The target was a bacterial glycosyl transferase.

Target sequence: MKVKKYYRTQREVAAVINEIVDEYWVDNLTDEELEENIIMIYKNNQRKIIKNDDFTTILKQQCGKNRLTVVANIITN

Starting antibody Fv, numbered sequentially along each chain: VH: QVQLVQSGAEVKKPGASVKVSCKASGYTFTDYRMHWVRQAPGQGLEWMGLIRPDFGTTKYNEKFKGKATMTSDTSASTAYMELSSLRSDDTAVYYCAREYRLGGPGLDYWGQGTTVTVSS VL: DIVMTQSPSTLSASVGDRVTITCKASQSISSYFAWYQQKPGKAPKLLISDATTLQSGVPSRFSGSGSGTEFTLTISSLQPDDFATYFCQQRLLRPYTFGQGTKLEIK

Predicted complex (target, then binder):
Amino acid sequence: MKVKKYYRTQREVAAVINEIVDEYWVDNLTDEELEENIIMIYKNNQRKIIKNDDFTTILKQQCGKNRLTVVANIITN
Amino acid sequence: QVQLVQSGAEVKKPGASVKVSCKASGYTFTDYRMHWVRQAPGQGLEWMGLIRPDFGTTKYNEKFKGKATMTSDTSASTAYMELSSLRSDDTAVYYCAREYRLGGPGLDYWGQGTTVTVSS
Amino acid sequence: DIVMTQSPSTLSASVGDRVTITCKASQSISSYFAWYQQKPGKAPKLLISDATTLQSGVPSRFSGSGSGTEFTLTISSLQPDDFATYFCQQRLLRPYTFGQGTKLEIK
């Protein structure tokens, strides 16, 4: 799995978030790798992830509630 | 029919080690991860960690890193958990329980439990 | 670690009663949540997966509800066989913590 700092579109950001979280759930990532990758993506793509203190509509549609709950737990701690 | 059969009860002195086995039958061993859960006398359930038998990948509850070592033998469809440097507060029933590797709703089959008693 | 807190710790009820057990998560866990039943001297048994999905062979008097941080297990008409301790578990993030348990005693 290759994770970039920057992505052009919200759909690309959603796709990499999905891959990171799914890899964590099948035990391919450590707790530290999950946290580090999600934080890096969040910090470098904020406008694609957060709008008006909530996830963007595209992320809600593409990632789903379960994956975004993982993301929310990481970025608010 | 799915079965997880654990090794028998153990009585150990402080400082010793114990290795608990969990033999699986009735399903494809490598399709499921194996969890280990402990229950001290009169207490609740505590998640210790898991192993994926297909690659030998382990994930430990931080509390049990250095205490527990989880391994598996795919040819024998058997998971193992070794506890080192036993103390009296390691006295508990230890369960193995399986979970499908592509889903995570819960632990659908459990072994019968192995009682480990640590006393001087 | 996500803390799972069950209430009540002990519940006494009569055959035929409707009983409700609650489990609260310290952080949102969406529906990555399960209920287990444990009878004395026996291994736990999975009752409900994904907060609401009844496992095969579990009587229909058992039901689960909730998402996010608050979850309930309901037994619609309590039977003698339901005397047990019930545990919740979250599976969103490691370590996959359990609640402390609710002991259901039949009057």

All structures and binding outcomes described here were computed, and none was measured experimentally.

Predicted binding for the light-chain R94->N variant was weaker than for the starting design, which served as the reference. In CDR-L3, the arginine had formed salt bridges with target D27 and D31, lain against Y24, and hydrogen-bonded to the backbones of Y24 and L29. With the short, neutral asparagine, the antibody could not be placed reliably, suggesting that this acidic patch needed reach and positive charge.

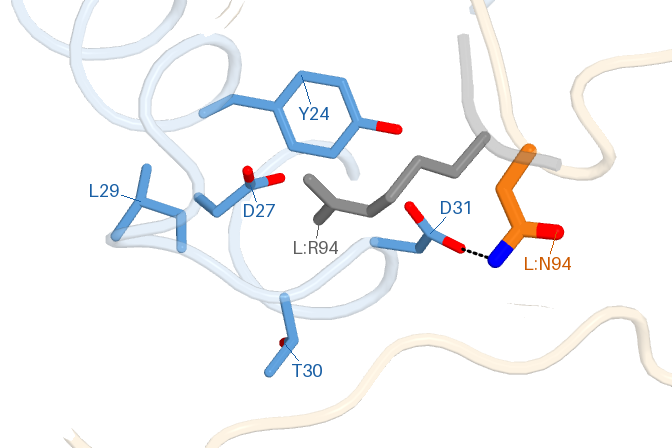
Light-chain R94->N, with the old side chain in gray, the new one in orange, and target Y24, D27, L29, T30 and D31 in blue. Throughout, dashed lines are the polar contacts of just the one model drawn; the text goes by what most predictions agree on, which may be fewer bonds.

The light-chain L93->G swap seemed to hurt predicted binding. This CDR-L3 leucine had rested against target Y24, V70 and N73, and the glycine variant found no convincing binding orientation. Removing the side chain probably uncovered a largely nonpolar patch and may also have loosened the loop.

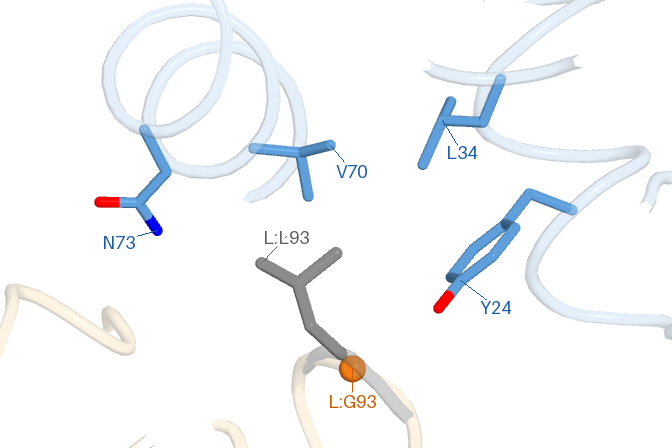
Light-chain L93->G, overlaid on the reference pose beside target Y24, L34, V70 and N73.

Set against the reference, the light-chain S30->E variant was predicted to bind worse. The CDR-L1 serine had hydrogen-bonded to target N66 and fitted against N66 and T69. Glutamate gave no trustworthy model of the complex, but a longer, charged side chain was plausibly hard to accommodate so near the target helix.

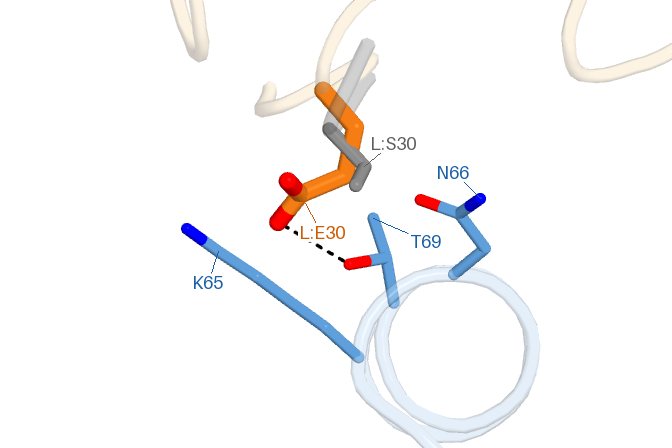
Light-chain S30->E beside target K65, N66 and T69.

Modelled binding by the light-chain S30->G variant far surpassed that of the reference. Glycine gave up the serine's hydrogen bond and only grazed target K65, N66 and T69, but neighbouring light-chain S31 gained backbone and side-chain hydrogen bonds to target N66. A smaller, more flexible residue probably let the loop settle better against the helix, which also fitted the glutamate result. This variant became the reference.

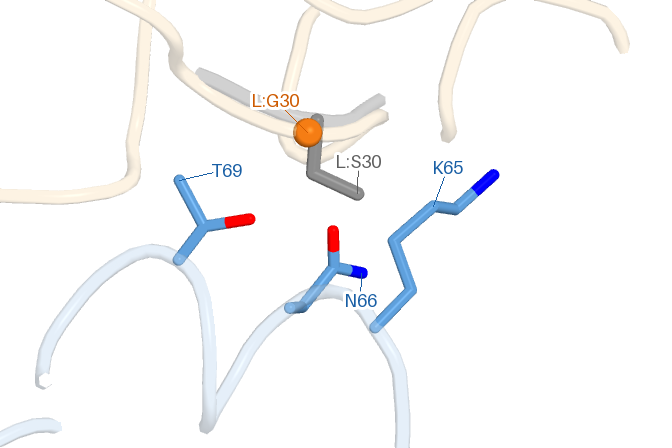
Light-chain S30->G beside target K65, N66 and T69.

Introducing light-chain F33->L was predicted to raise binding substantially. Neither residue at this CDR-L1 position made steady contact with the target, so the contacts did not explain the gain. One possibility was that leucine altered the packing beneath the loop. The swap was carried forward alongside light-chain G30.

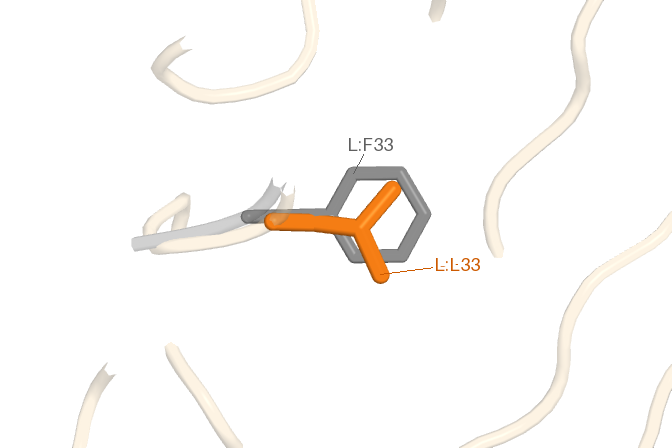
Light-chain F33->L, with no target residue near enough to be drawn.

Putting light-chain L93->S into the new reference sharply decreased its computed affinity. The leucine had covered target Y24 and V70, whereas serine left the binding mode uncertain. A small hydroxyl-bearing side chain was presumably a poor partner for an aromatic ring and a valine.

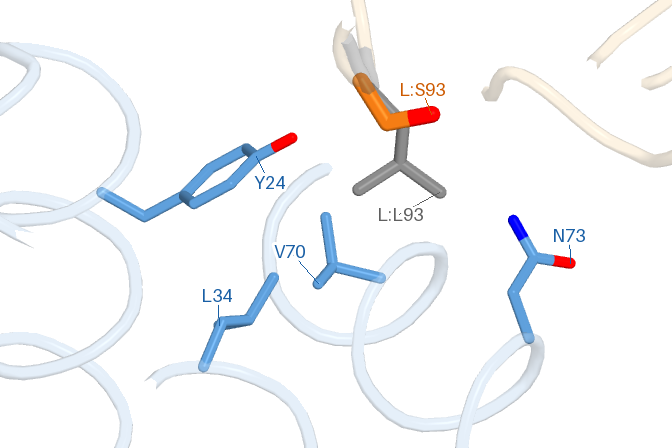
Light-chain L93->S, overlaid on the reference pose beside target Y24, L34, V70 and N73.

Predicted binding for light-chain R94->N, now on the G30 and L33 background, was far weaker than for the reference. Once again, no dependable complex emerged without the arginine that bridged target D27 and D31. The improvements in CDR-L1 apparently could not compensate for losing that network.

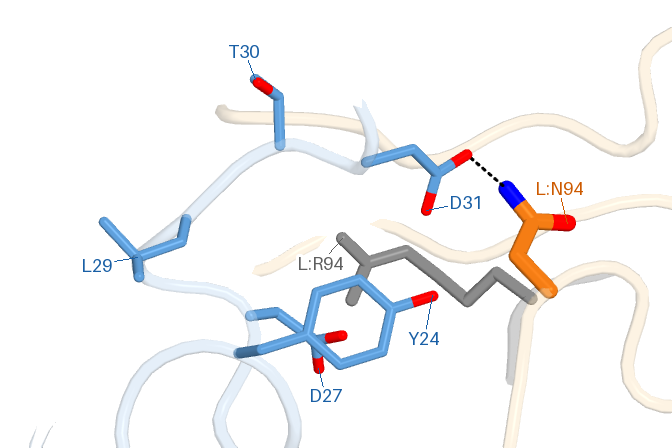
Light-chain R94->N beside target Y24, D27, L29 and D31.

The light-chain L92->F swap appeared to hurt modelled binding. Phenylalanine kept this CDR-L3 position's backbone hydrogen bond to target W25 and its contacts with T69 and V70, and added packing against W25. Elsewhere, heavy-chain R33 met target V26 and light-chain Y96 hydrogen-bonded to target D27, but heavy-chain E99 also came close to that aspartate. Repulsion between the acids, or strain from the larger ring, may have outweighed the additions.

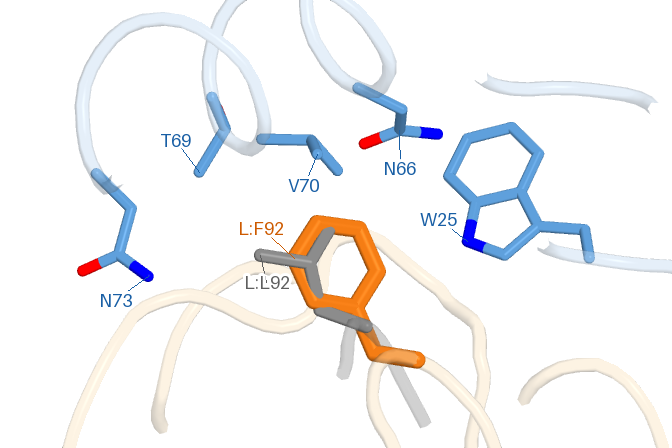
Light-chain L92->F beside target W25, T69 and V70.

Compared with the reference, the light-chain Y32->M variant was predicted to bind better. Both side chains lay against target W25 and N66, so the gain came with no new partner. The slimmer, flexible methionine may simply have fitted this part of CDR-L1 more comfortably than a rigid ring. It joined the reference.

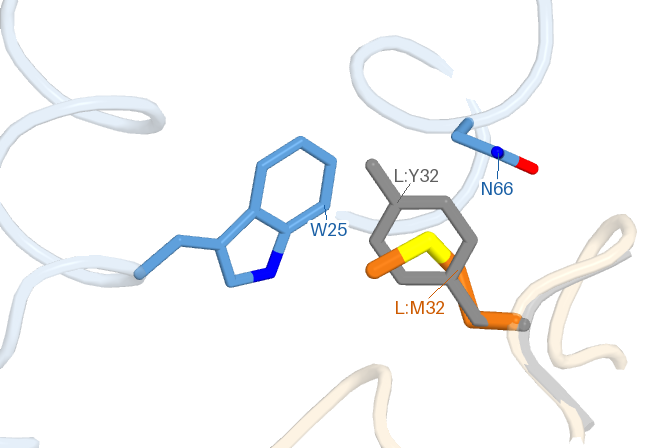
Light-chain Y32->M beside target W25 and N66.

Computed binding by the heavy-chain R52->Y variant resembled that of the reference. The CDR-H2 arginine had leaned on target D27 and hydrogen-bonded to N28 and the V26 backbone. Tyrosine kept the backbone bond, packed against V26 and D27, and traded the N28 bond for one to D27. The exchange looked even, suggesting that positive charge was dispensable here, and the reference kept its arginine.

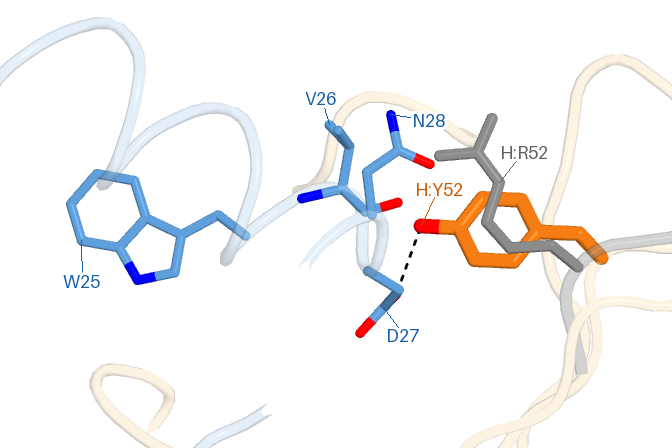
Heavy-chain R52->Y beside target V26, D27 and N28.

Introducing light-chain L93->Y was predicted to lower binding. Tyrosine preserved the contacts with target Y24 and V70 and added packing and a hydrogen bond to N73. These contacts alone did not account for the loss, though the patch may have suited leucine's compact, branched shape better than a long ring with a polar tip.

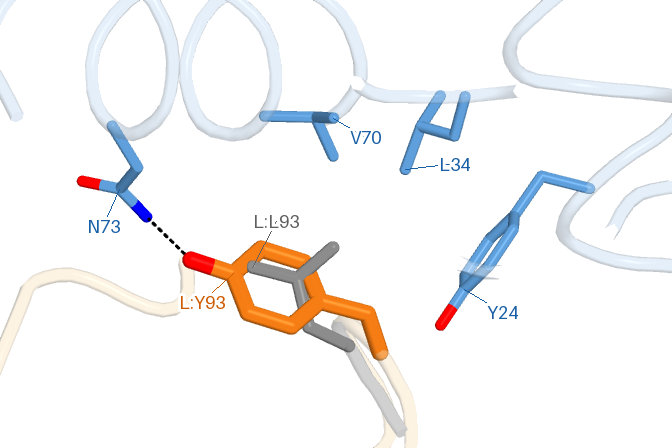
Light-chain L93->Y beside target Y24, L34, V70 and N73.

Placing light-chain L93->G in this reference greatly decreased its predicted affinity. Where leucine had engaged target Y24 and V70, glycine merely brushed Y24. Together with the serine and tyrosine variants, this pointed to a need for a medium-sized hydrophobic side chain spanning the two target helices.

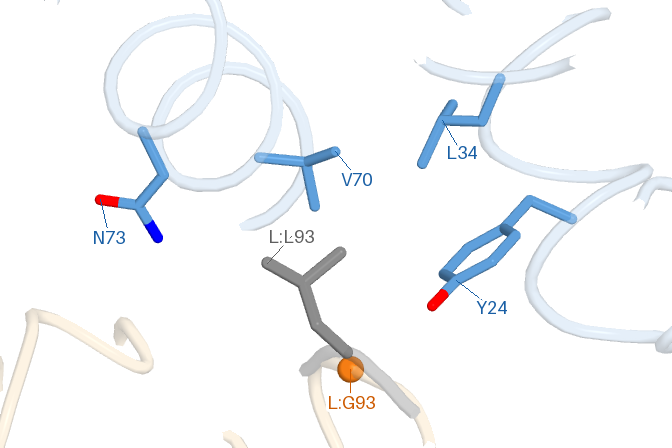
Light-chain L93->G beside target Y24, L34, V70 and N73.

Modelled binding for the heavy-chain R33->Y variant was much weaker than for the reference. The CDR-H1 arginine had made a salt bridge with target D27 and a hydrogen bond to the W25 backbone. Tyrosine still lay against target V26 and D27 and bonded to the V26 backbone, while light-chain R91 picked up the backbone of target W25. Nothing replaced the salt bridge, making lost charge the likeliest cause. The same swap had been tolerated at heavy-chain R52, which had no salt bridge to lose.

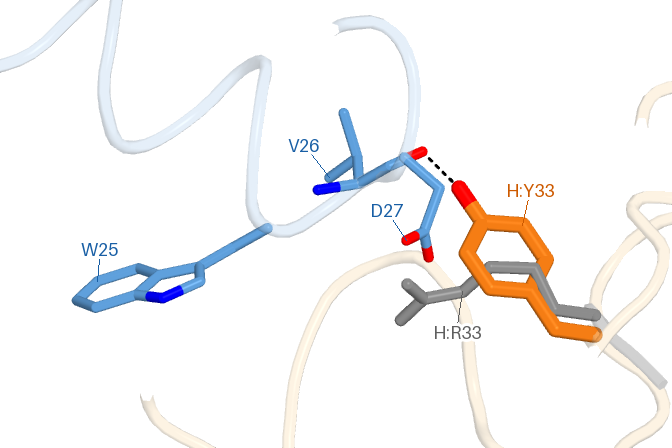
Heavy-chain R33->Y beside target W25, V26 and D27.

The heavy-chain G103->S swap seemed to do little to predicted binding. Both residues at this CDR-H3 position only skimmed target V26, and a new hydrogen bond from light-chain Y96 to target D27 brought no evident benefit. The position probably lay at the rim of the interface, with room for a small side chain. Glycine was retained.

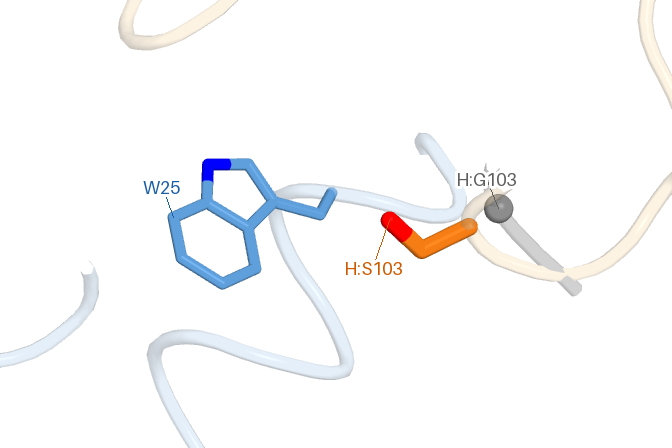
Heavy-chain G103->S beside target W25.

Weighed against the reference, the light-chain R94->I variant was predicted to bind far worse. Isoleucine kept the hydrogen bond from its own backbone to target Y24 and touched D31, but lost the salt bridges, the packing against Y24, and the side-chain bonds to the Y24 and L29 backbones. Heavy-chain K59 now paired with target D27 and the Y24 backbone, and heavy-chain R33 bonded to the backbone of target V26. These substitutes apparently could not match an arginine that tied the acids and backbone together.

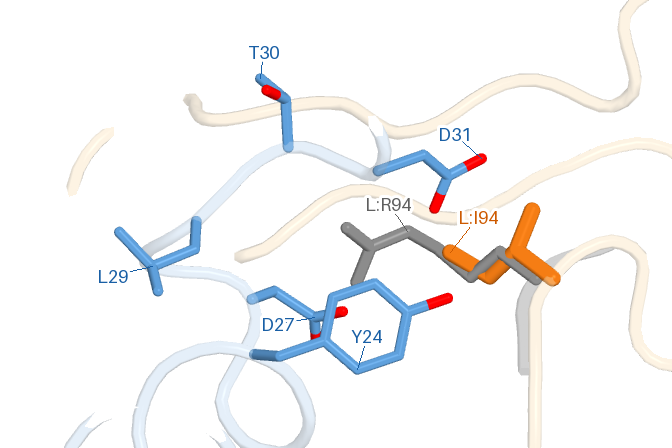
Light-chain R94->I beside target Y24, D27, L29 and D31.

Computed binding by the light-chain L92->Y variant trailed the reference by a wide margin. Tyrosine retained leucine's contacts and added hydrogen bonds to target N73 and the T69 and V70 backbones, while light-chain Y96 gained one to target D27. However, light-chain L93 lost its hold on target V70. As with phenylalanine, the ring was probably too bulky, and here it seemed to disturb an important neighbour.

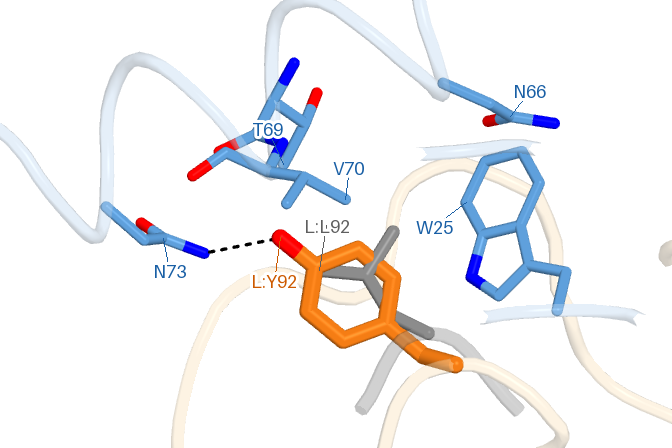
Light-chain L92->Y beside target W25, T69, V70 and N73.

Introducing light-chain M32->T was predicted to leave binding about the same. Threonine stayed against target N66 but no longer reached W25. That suggested the tryptophan contact was not essential at this position, and that methionine's advantage over tyrosine owed more to shedding the ring. Methionine remained in the reference.

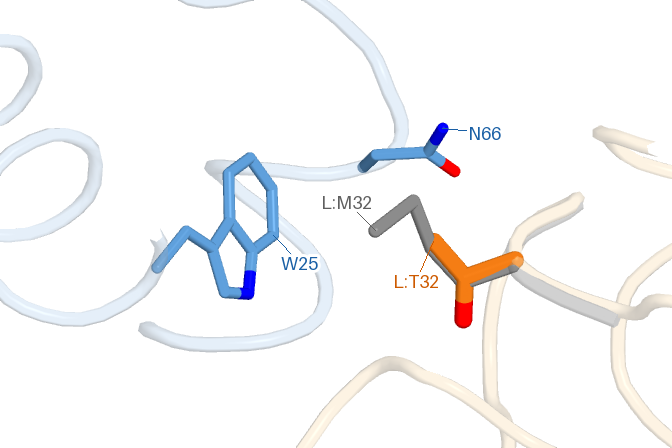
Light-chain M32->T beside target W25 and N66.

The best design in the series carried light-chain S30->G/Y32->M/F33->L. Its interface was modelled with confidence, and it was predicted to bind far better than the start.

Final sequence: VH: QVQLVQSGAEVKKPGASVKVSCKASGYTFTDYRMHWVRQAPGQGLEWMGLIRPDFGTTKYNEKFKGKATMTSDTSASTAYMELSSLRSDDTAVYYCAREYRLGGPGLDYWGQGTTVTVSS VL: DIVMTQSPSTLSASVGDRVTITCKASQSIGSMLAWYQQKPGKAPKLLISDATTLQSGVPSRFSGSGSGTEFTLTISSLQPDDFATYFCQQRLLRPYTFGQGTKLEIK

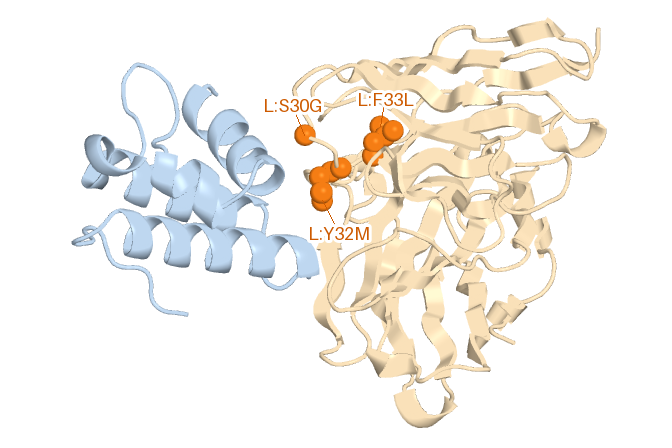
The whole final complex, with the target in pale blue, the antibody in pale orange, and light-chain S30->G/Y32->M/F33->L as orange spheres.

Overall, the predictions favored a binder that met the target's acidic residues with arginines: light-chain R94 for target D27 and D31, and heavy-chain R33 for target D27. Every uncharged replacement tried at these positions was costly, whereas heavy-chain position 52 accepted either arginine or tyrosine as a hydrogen-bond partner for the target loop. On the adjoining surface of target Y24, W25, T69 and V70, the models preferred leucines at light-chain 92 and 93. They disfavored aromatic rings at both positions, even when those added contacts, and glycine or serine at 93.

Near target N66, the predictions favored a less bulky CDR-L1. That meant glycine over serine or glutamate at light-chain 30, with S31 supplying the hydrogen bonds, methionine or threonine over tyrosine at 32, and leucine over phenylalanine at 33, just outside the contact surface.